A tryptophan on a strand stands out in an otherwise mostly helical site on our target, a Dabb family protein from Aliagarivorans. The rest of the site offers hydrophobic side chains, several acids and a pair of arginines.

The target sequence: MTPQAPPRIRHVLFIRFKPEVEFDQIVAVMLEFLELRRRIAGIEAVEWGSNNSPEGLDKGYTHVVEVTFIDEQARDAYLPHPEHECFKTLFVPLLDDIIVMDFNLPS

The starting design, a 70-residue minibinder: SDEEEKRIVAEIRKLLAKAAPVRKKRNALRRISEALGGPGADPPLNAEIQALNAIYQPIRKQIEALMRKL

Co-folded model of the target and the binder:
Amino acid sequence: MTPQAPPRIRHVLFIRFKPEVEFDQIVAVMLEFLELRRRIAGIEAVEWGSNNSPEGLDKGYTHVVEVTFIDEQARDAYLPHPEHECFKTLFVPLLDDIIVMDFNLPS
Amino acid sequence: SDEEEKRIVAEIRKLLAKAAPVRKKRNALRRISEALGGPGADPPLNAEIQALNAIYQPIRKQIEALMRKL
């Protein structure tokens, strides 16, 4: 019998930046977020975008980042990783609020 | 491609380096203008703010165009 591969993990950030944070500051921190793919093992993808939902249900969150990990072990190693902690020193001060949700990707 | 992504990111970083000091100066002057009562309170100060914004906005548009390629 062939063992099934463990599921990939999707780690989703819904971001509201402080009102004084401007476009170029957001781009700068997002490029550092993308760079984590090269600094931390087990990140399959980092994708992001500006909220363009027209429904009035976004509660003021302005940006989304999705990180795809190859498995749960990769996500668990990422969270305390020194490069992730270093990134947070740049990212967290820009935030007014954040919601983070993780889930298994279906196979 | 990974090489194309690296080239685009490097170009964006160059534009960010140009944009950041212009934004910082414009915003510092905007805070002074706000404390004086807004753009009509000091027309030469407002003109300087508008000139800095005229430098910033094209850089922002260049960054936006490159971000679409990522």
């Amino acid at each position: 019998m062939t063992p099934q591969a463990p599921p990939r993990i999707r780690h989703v950030l819904f971001i509201r930046f402080k009102p004084e944070v401007e476009f170029d500051q957001i781009v700068a921190v997002m490029l550092e977020f993308l760079e984590l793919r090269r600094r931390i093992a087990g990140i399959e993808a980092v994708e992001w975008g500006s909220n363009n939902s027209p429904e009035g249900l976004d509660k003021g969150y302005t940006h989304v980042v999705e990180v795809t990990f190859i498995d749960e072990q990769a996500r668990d190693a990422y969270l305390p990783h020194p490069e992730h902690e270093c990134f947070k020193t740049l990212f967290v001060p820009l935030l007014d609020d954040i919601i983070v949700m993780d889930f298994n990707l279906p196979s | 491609s990974d090489e194309e992504e690296k080239r685009i990111v490097a170009e964006i970083r160059k534009l960010l380096a140009k944009a950041a000091p212009v934004r910082k100066k414009r915003n510092a002057l905007r805070r002074i203008s706000e404390a004086l009562g807004g753009p009509g309170a000091d027309p030469p100060l407002n003109a300087e703010i508008q000139a800095l914004n005229a430098i910033y906005q094209p850089i922002r548009k260049q960054i936006e165009a490159l971000m679409r390629k990522l």

Every structure and outcome here is computed, and none is measured at the bench. Mutations are always in the binder, and each design is compared with the reference, the best design so far. Residues belong to the binder unless assigned to the target.

Q: Would the p.Ile63Tyr design bind the target less well than the starting reference?

A: Yes, far less well, by prediction. Ile63, in helix 2, rests against target Phe23 and Val27. Tyrosine keeps those neighbours, but Tyr56 loses its hydrogen bond to target Asp24, suggesting that the bulkier ring disturbs the nearby fit.

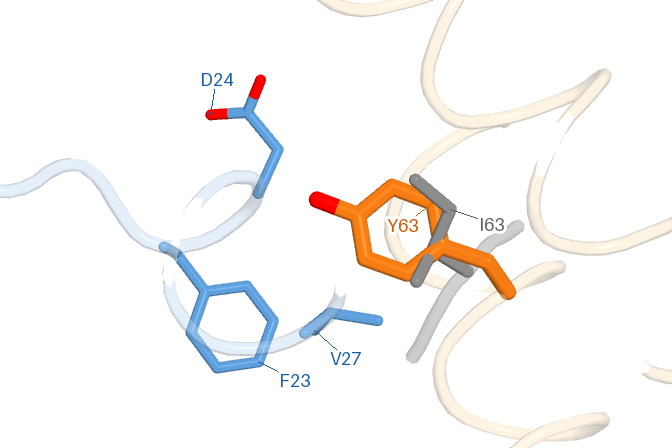
The p.Ile63Tyr site, with the old side chain gray, the new one orange, and target Phe23, Asp24 and Val27 blue. Each close-up shows one of several predicted models, with close polar atoms joined by dashes; some don't hold up in repeat predictions, and the text doesn't count them.

Q: Does p.Leu16Phe make this a better or a worse binder?

A: A far worse one, as modelled. Leu16, in helix 1, nestles against target Asp24, Val27 and Ala28. Phenylalanine gives up the alanine, and Arg23 parts from target Glu22. A flat ring may fit this spot less well than a branched chain.

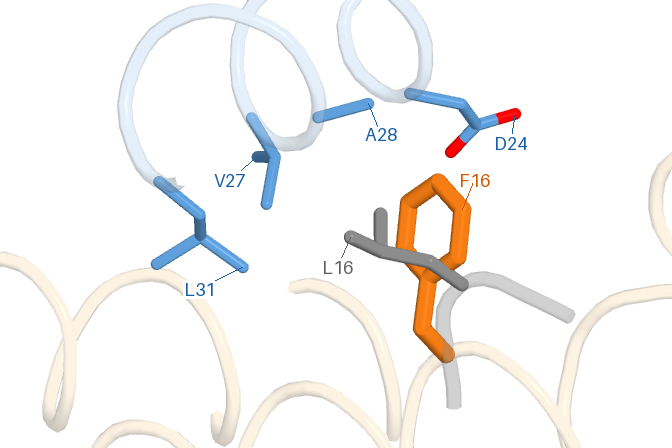
The p.Leu16Phe site with target Asp24, Val27, Ala28 and Leu31.

Q: Does p.Arg23Tyr cost us anything in binding?

A: Yes, predicted binding falls. Arg23, in helix 1, lies along target Glu22, Asp24 and Gln25, forming a salt bridge with the aspartate. Tyrosine touches and hydrogen-bonds to that aspartate only, while Lys6 leaves target Arg38. This acidic patch probably prefers a positive partner.

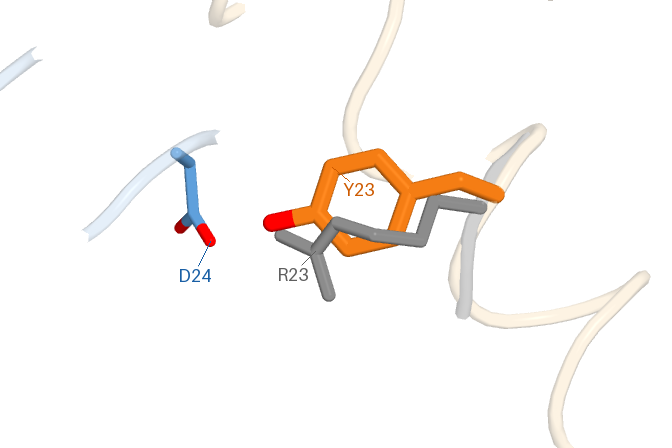
The p.Arg23Tyr site with target Asp24, the old binder laid onto the new pose.

Q: Could p.Ile32Glu with p.Arg60Lys give the binder a tighter hold?

A: Yes, a tighter predicted hold, and both mutations enter the reference. Binder position 32, in helix 1, has no lasting target contact before or after. In helix 2, Lys60 leans on target Phe23 as arginine does, and Met67 loses touch with target Val27. These contacts do not explain the gain, and neither mutation can take sole credit.

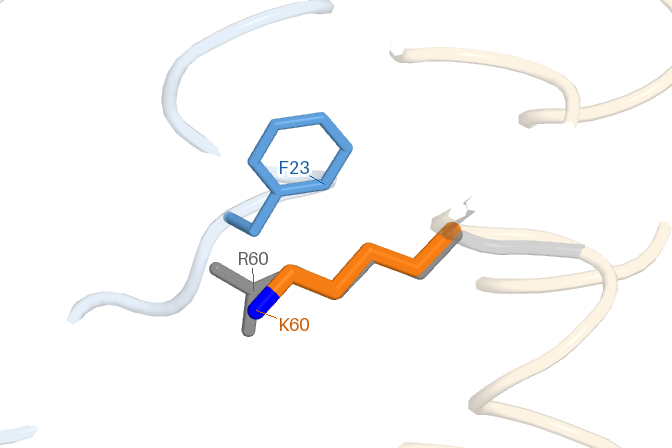
The p.Arg60Lys site with target Phe23.

Q: Is the p.Ile12Phe design likely to gain or lose affinity?

A: It is predicted to lose affinity. Ile12, in helix 1, meets target Leu31, and phenylalanine reaches target Val27 as well. However, Val9 and Arg13 come off that leucine, and Arg13 nears the like charge of target Arg39. The ring may win its contact at its neighbours' expense.

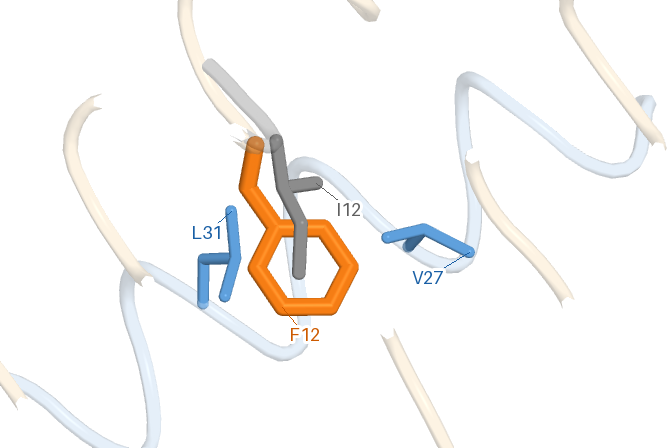
The p.Ile12Phe site with target Val27 and Leu31.

Q: If we made p.Leu16Ser with p.Tyr56Arg, would the binder lose grip?

A: Yes, its modelled grip loosens greatly. Serine only grazes target Val27, giving up leucine's snug packing. In helix 2, Tyr56 lies against target Asp24 and hydrogen-bonds to it, backbone included, whereas arginine merely brushes target Glu22 and Asp24. Either loss could matter, and a complementary charge does not guarantee a salt bridge.

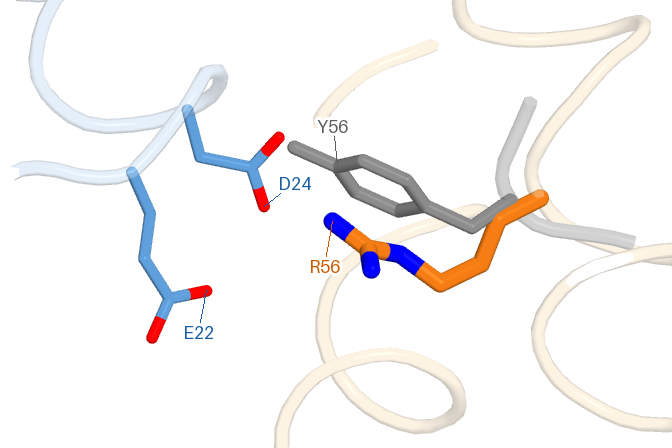
The p.Tyr56Arg site with target Glu22 and Asp24, the old binder laid onto the new pose.

Q: Would a design with p.Arg23Tyr and p.Lys60Ser bind less well than the reference?

A: Yes, it is predicted to bind far less well. Its placement on the target is too uncertain for us to read new contacts. The mutations remove the charge that pairs with target Asp24 and the long chain lying on target Phe23. Tyrosine alone already fares poorly, and serine may add to the damage.

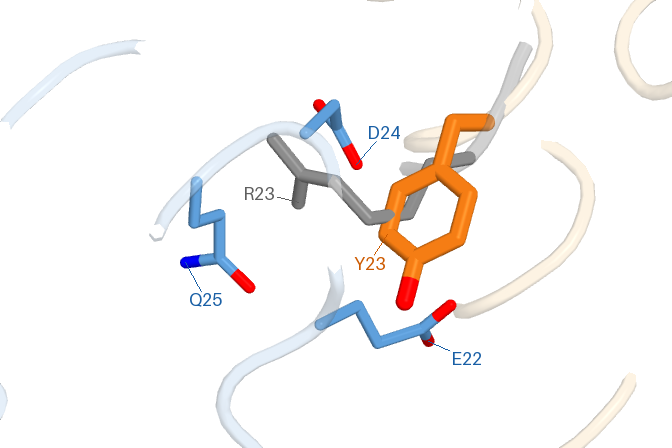
The p.Arg23Tyr site with target Glu22, Asp24 and Gln25, the variant laid onto the earlier design's pose.

Q: Would you expect a better or a worse binder from p.Ala19Pro?

A: The prediction is a worse binder. Ala19, in helix 1, touches target Asp24, while proline finds no stable partner. Nearby, Arg23 loses its packing against target Glu22 and Gln25, and Asn27 its hydrogen bond to that glutamate. Proline lacks a backbone amide hydrogen and may distort the helix.

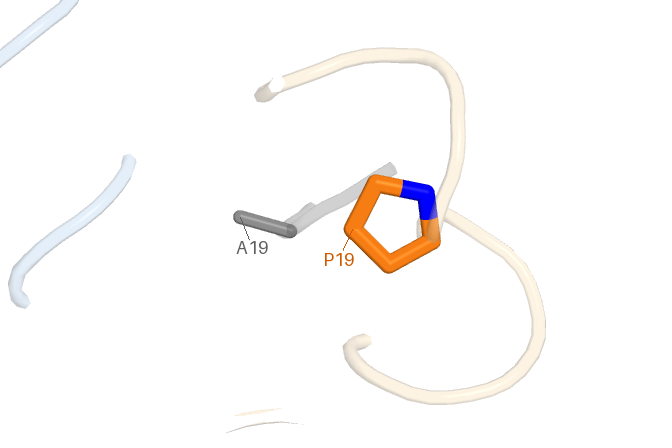
The p.Ala19Pro site, the old binder laid onto the new pose, with no target residue near enough to draw.

Q: Do p.Glu5Gln and p.Val9Ile together cost us any binding?

A: No, computed binding holds about level. In helix 1, Glu5 forms salt bridges with target Arg37 and Arg38, whereas neutral glutamine hydrogen-bonds to the latter. Isoleucine keeps valine's contact with target Leu31. New salt bridges, from Arg13 to target Glu35 and from Arg23 to target Glu22, may compensate. The reference stays unchanged.

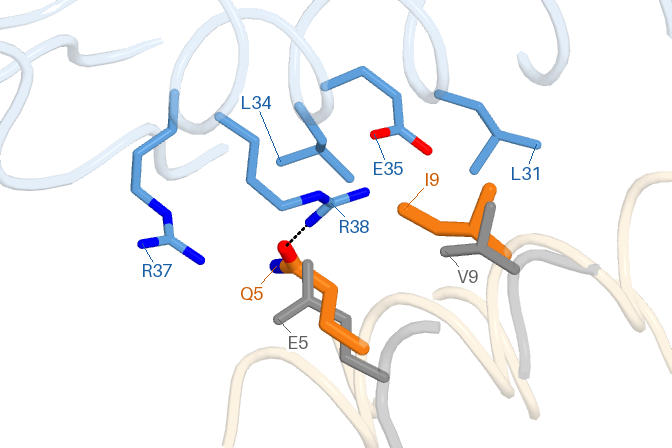
The p.Val9Ile and p.Glu5Gln sites with target Leu31, Leu34, Glu35, Arg37 and Arg38.

Q: Could p.Leu16Val with p.Glu64Tyr tighten the hold?

A: No, the predicted hold stays similar, and neither is kept. Valine retains only target Val27 among leucine's partners, while position 64, in helix 2, touches target Phe23 either way. A smaller aliphatic chain seems tolerable at 16, though tyrosine could be masking a loss.

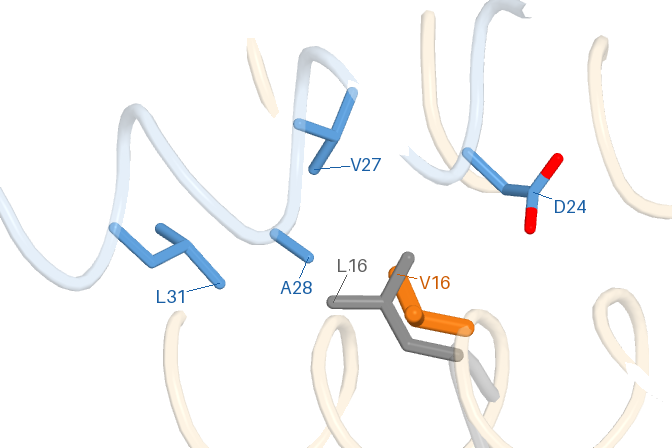
The p.Leu16Val site with target Asp24, Val27, Ala28 and Leu31.

Q: Is p.Met67Glu likely to raise or lower affinity?

A: It raises predicted affinity, and this design becomes the reference. Met67, in helix 2, rests against target Trp48, the strand tryptophan, and glutamate makes a hydrogen bond to it instead. Though largely hydrophobic, tryptophan can donate a hydrogen bond, so supplying an acceptor plausibly explains the gain.

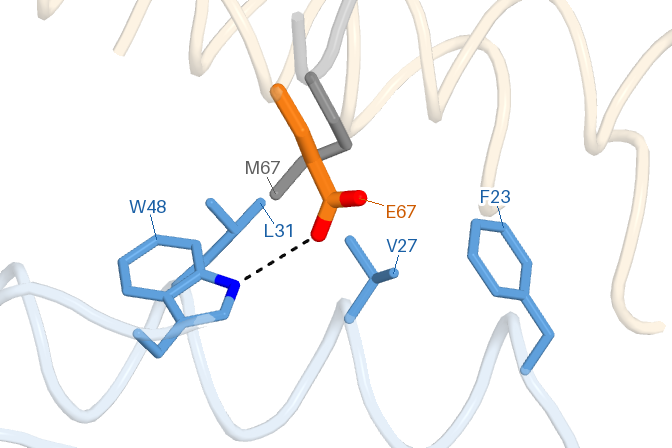
The p.Met67Glu site with target Phe23, Val27, Leu31 and Trp48.

Q: If we made p.Leu16Tyr, would the binder lose grip?

A: Yes, its computed grip loosens sharply. Tyrosine keeps leucine's contacts with target Asp24 and Ala28 but loses target Val27. Ala19 also leaves that aspartate, and Tyr56 loses its bond to the aspartate's backbone. As with phenylalanine, a ring appears too bulky here.

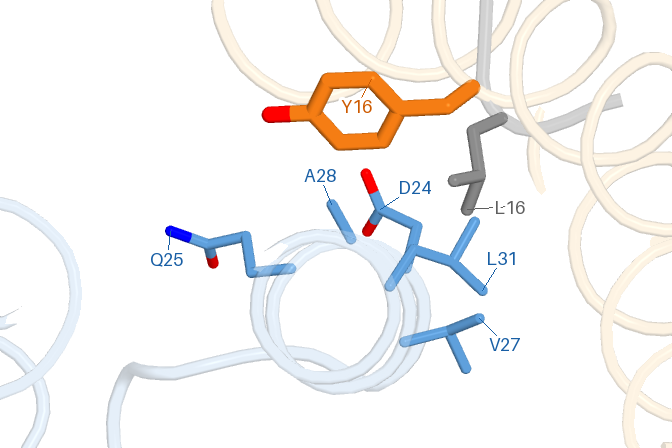
The p.Leu16Tyr site with target Asp24, Gln25, Val27, Ala28 and Leu31.

Q: Would a design with p.Arg13Val and p.Arg26Lys bind less well than the reference?

A: Yes, less well, as modelled. In helix 1, Arg13 lies across target Leu31 and pairs with target Glu32, while short, neutral valine just skims the leucine. Lys26, further along, preserves the salt bridge to target Glu22. That points toward position 13, although neither mutation is tested alone.

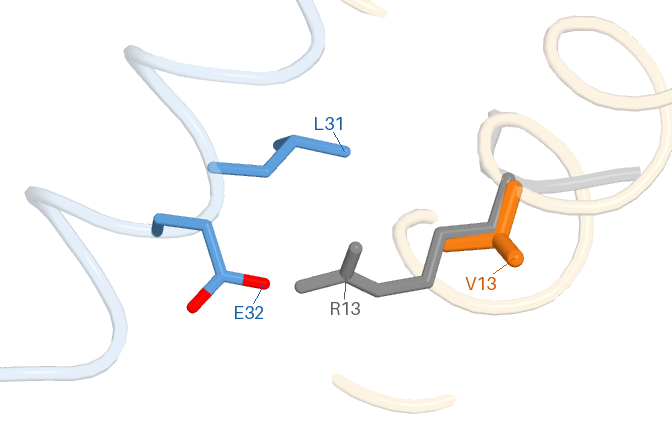
The p.Arg13Val site with target Leu31 and Glu32.

Q: Do p.Lys6Trp and p.Leu70Phe make a better or a worse binder?

A: Neither; predicted binding is comparable, so the reference stands. In helix 1, tryptophan removes a positive charge beside target Arg38 and spreads onto target Leu34 and Glu35, but Asp2 and Glu5 lose their salt bridges to that arginine. In the terminal loop, Phe70 keeps target Trp48 and loses target Leu34. Gains and losses may cancel.

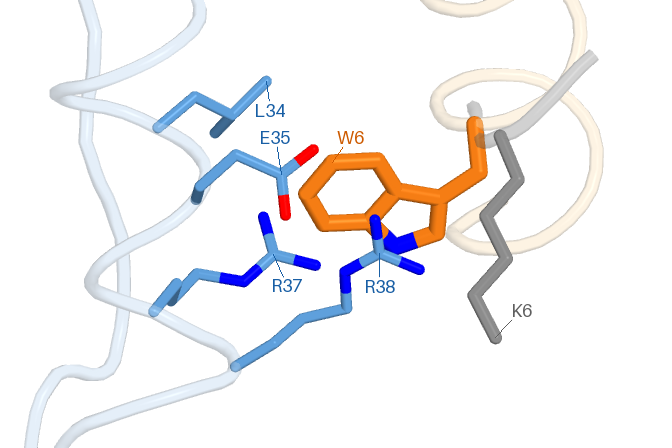
The p.Lys6Trp site with target Leu34, Glu35, Arg37 and Arg38.

Q: Does p.Arg26His with p.Glu67Arg cost us anything?

A: Yes, a great deal of predicted binding. Histidine drops the salt bridge to target Glu22, and Asn27 loses its hydrogen bond there too. Arg67 still reaches target Trp48, lying against it and bonding to its backbone, but its side chain donates hydrogen bonds where glutamate accepts them. Either change, or both, could be responsible.

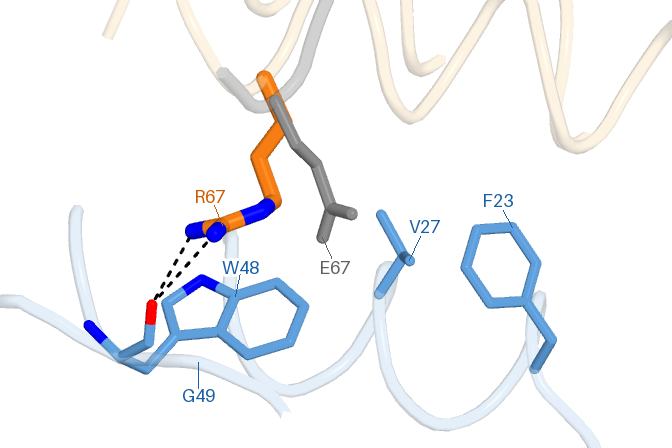
The p.Glu67Arg site with target Phe23, Val27, Trp48 and Gly49.

Q: Is a design with p.Leu16Ser and p.Ala19Val likely to gain or lose affinity?

A: It is predicted to lose heavily. Serine retains none of leucine's contacts, while valine touches target Asp24 as alanine does. Tyr56 loses its packing on that aspartate and its bond to the aspartate's backbone. Both Ser16 designs fare badly, suggesting that hydrophobic packing matters here, though each carries another mutation.

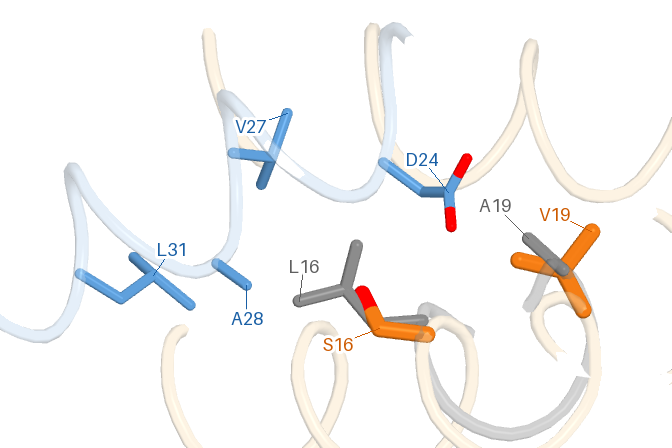
The p.Leu16Ser and p.Ala19Val sites with target Asp24, Val27, Ala28 and Leu31.

The best design overall carries p.Ile32Glu, p.Arg60Lys and p.Met67Glu. It is predicted to bind far better than the start, with a confidently modelled interface.

Its sequence: SDEEEKRIVAEIRKLLAKAAPVRKKRNALRRESEALGGPGADPPLNAEIQALNAIYQPIKKQIEALERKL

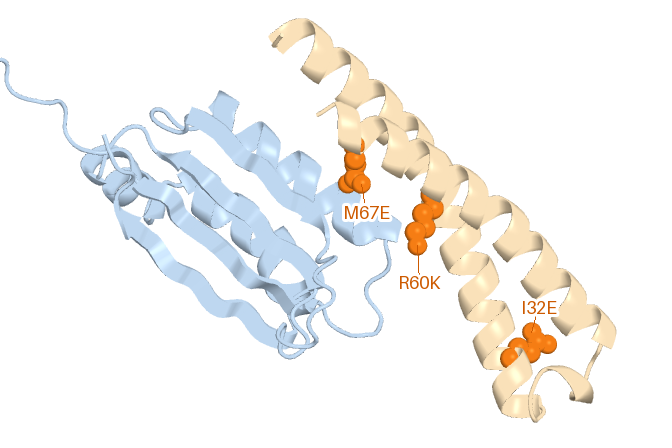
The whole final complex, with the target pale blue, the binder pale orange and the side chains that differ from the start as orange spheres.

So what does this target want? Over its hydrophobic Phe23, Val27 and Leu31, the predictions favor branched aliphatic side chains, as in the binder's Ile12, Leu16 and Ile63. Around target Glu22 and Asp24, they favor positive Arg23 and Arg26, hydrogen bonds from Asn27 and Tyr56, and helix-friendly Ala19. Beside target Trp48, they favor glutamate at 67, probably as a hydrogen-bond acceptor. The binder's Glu32 and Lys60 are supported only as a pair.

The favored design also sets Arg13 against target Glu32, and Asp2 and Glu5 against target Arg37 and Arg38, although the binder's first few turns seem more forgiving. The predictions argue against aromatic rings at binder positions 12, 16, 23 and 63, and against proline at 19. With less certainty, because the mutations come in pairs, they also disfavor serine at 16 or 60, valine at 13, histidine at 26, and arginine at 56 or 67.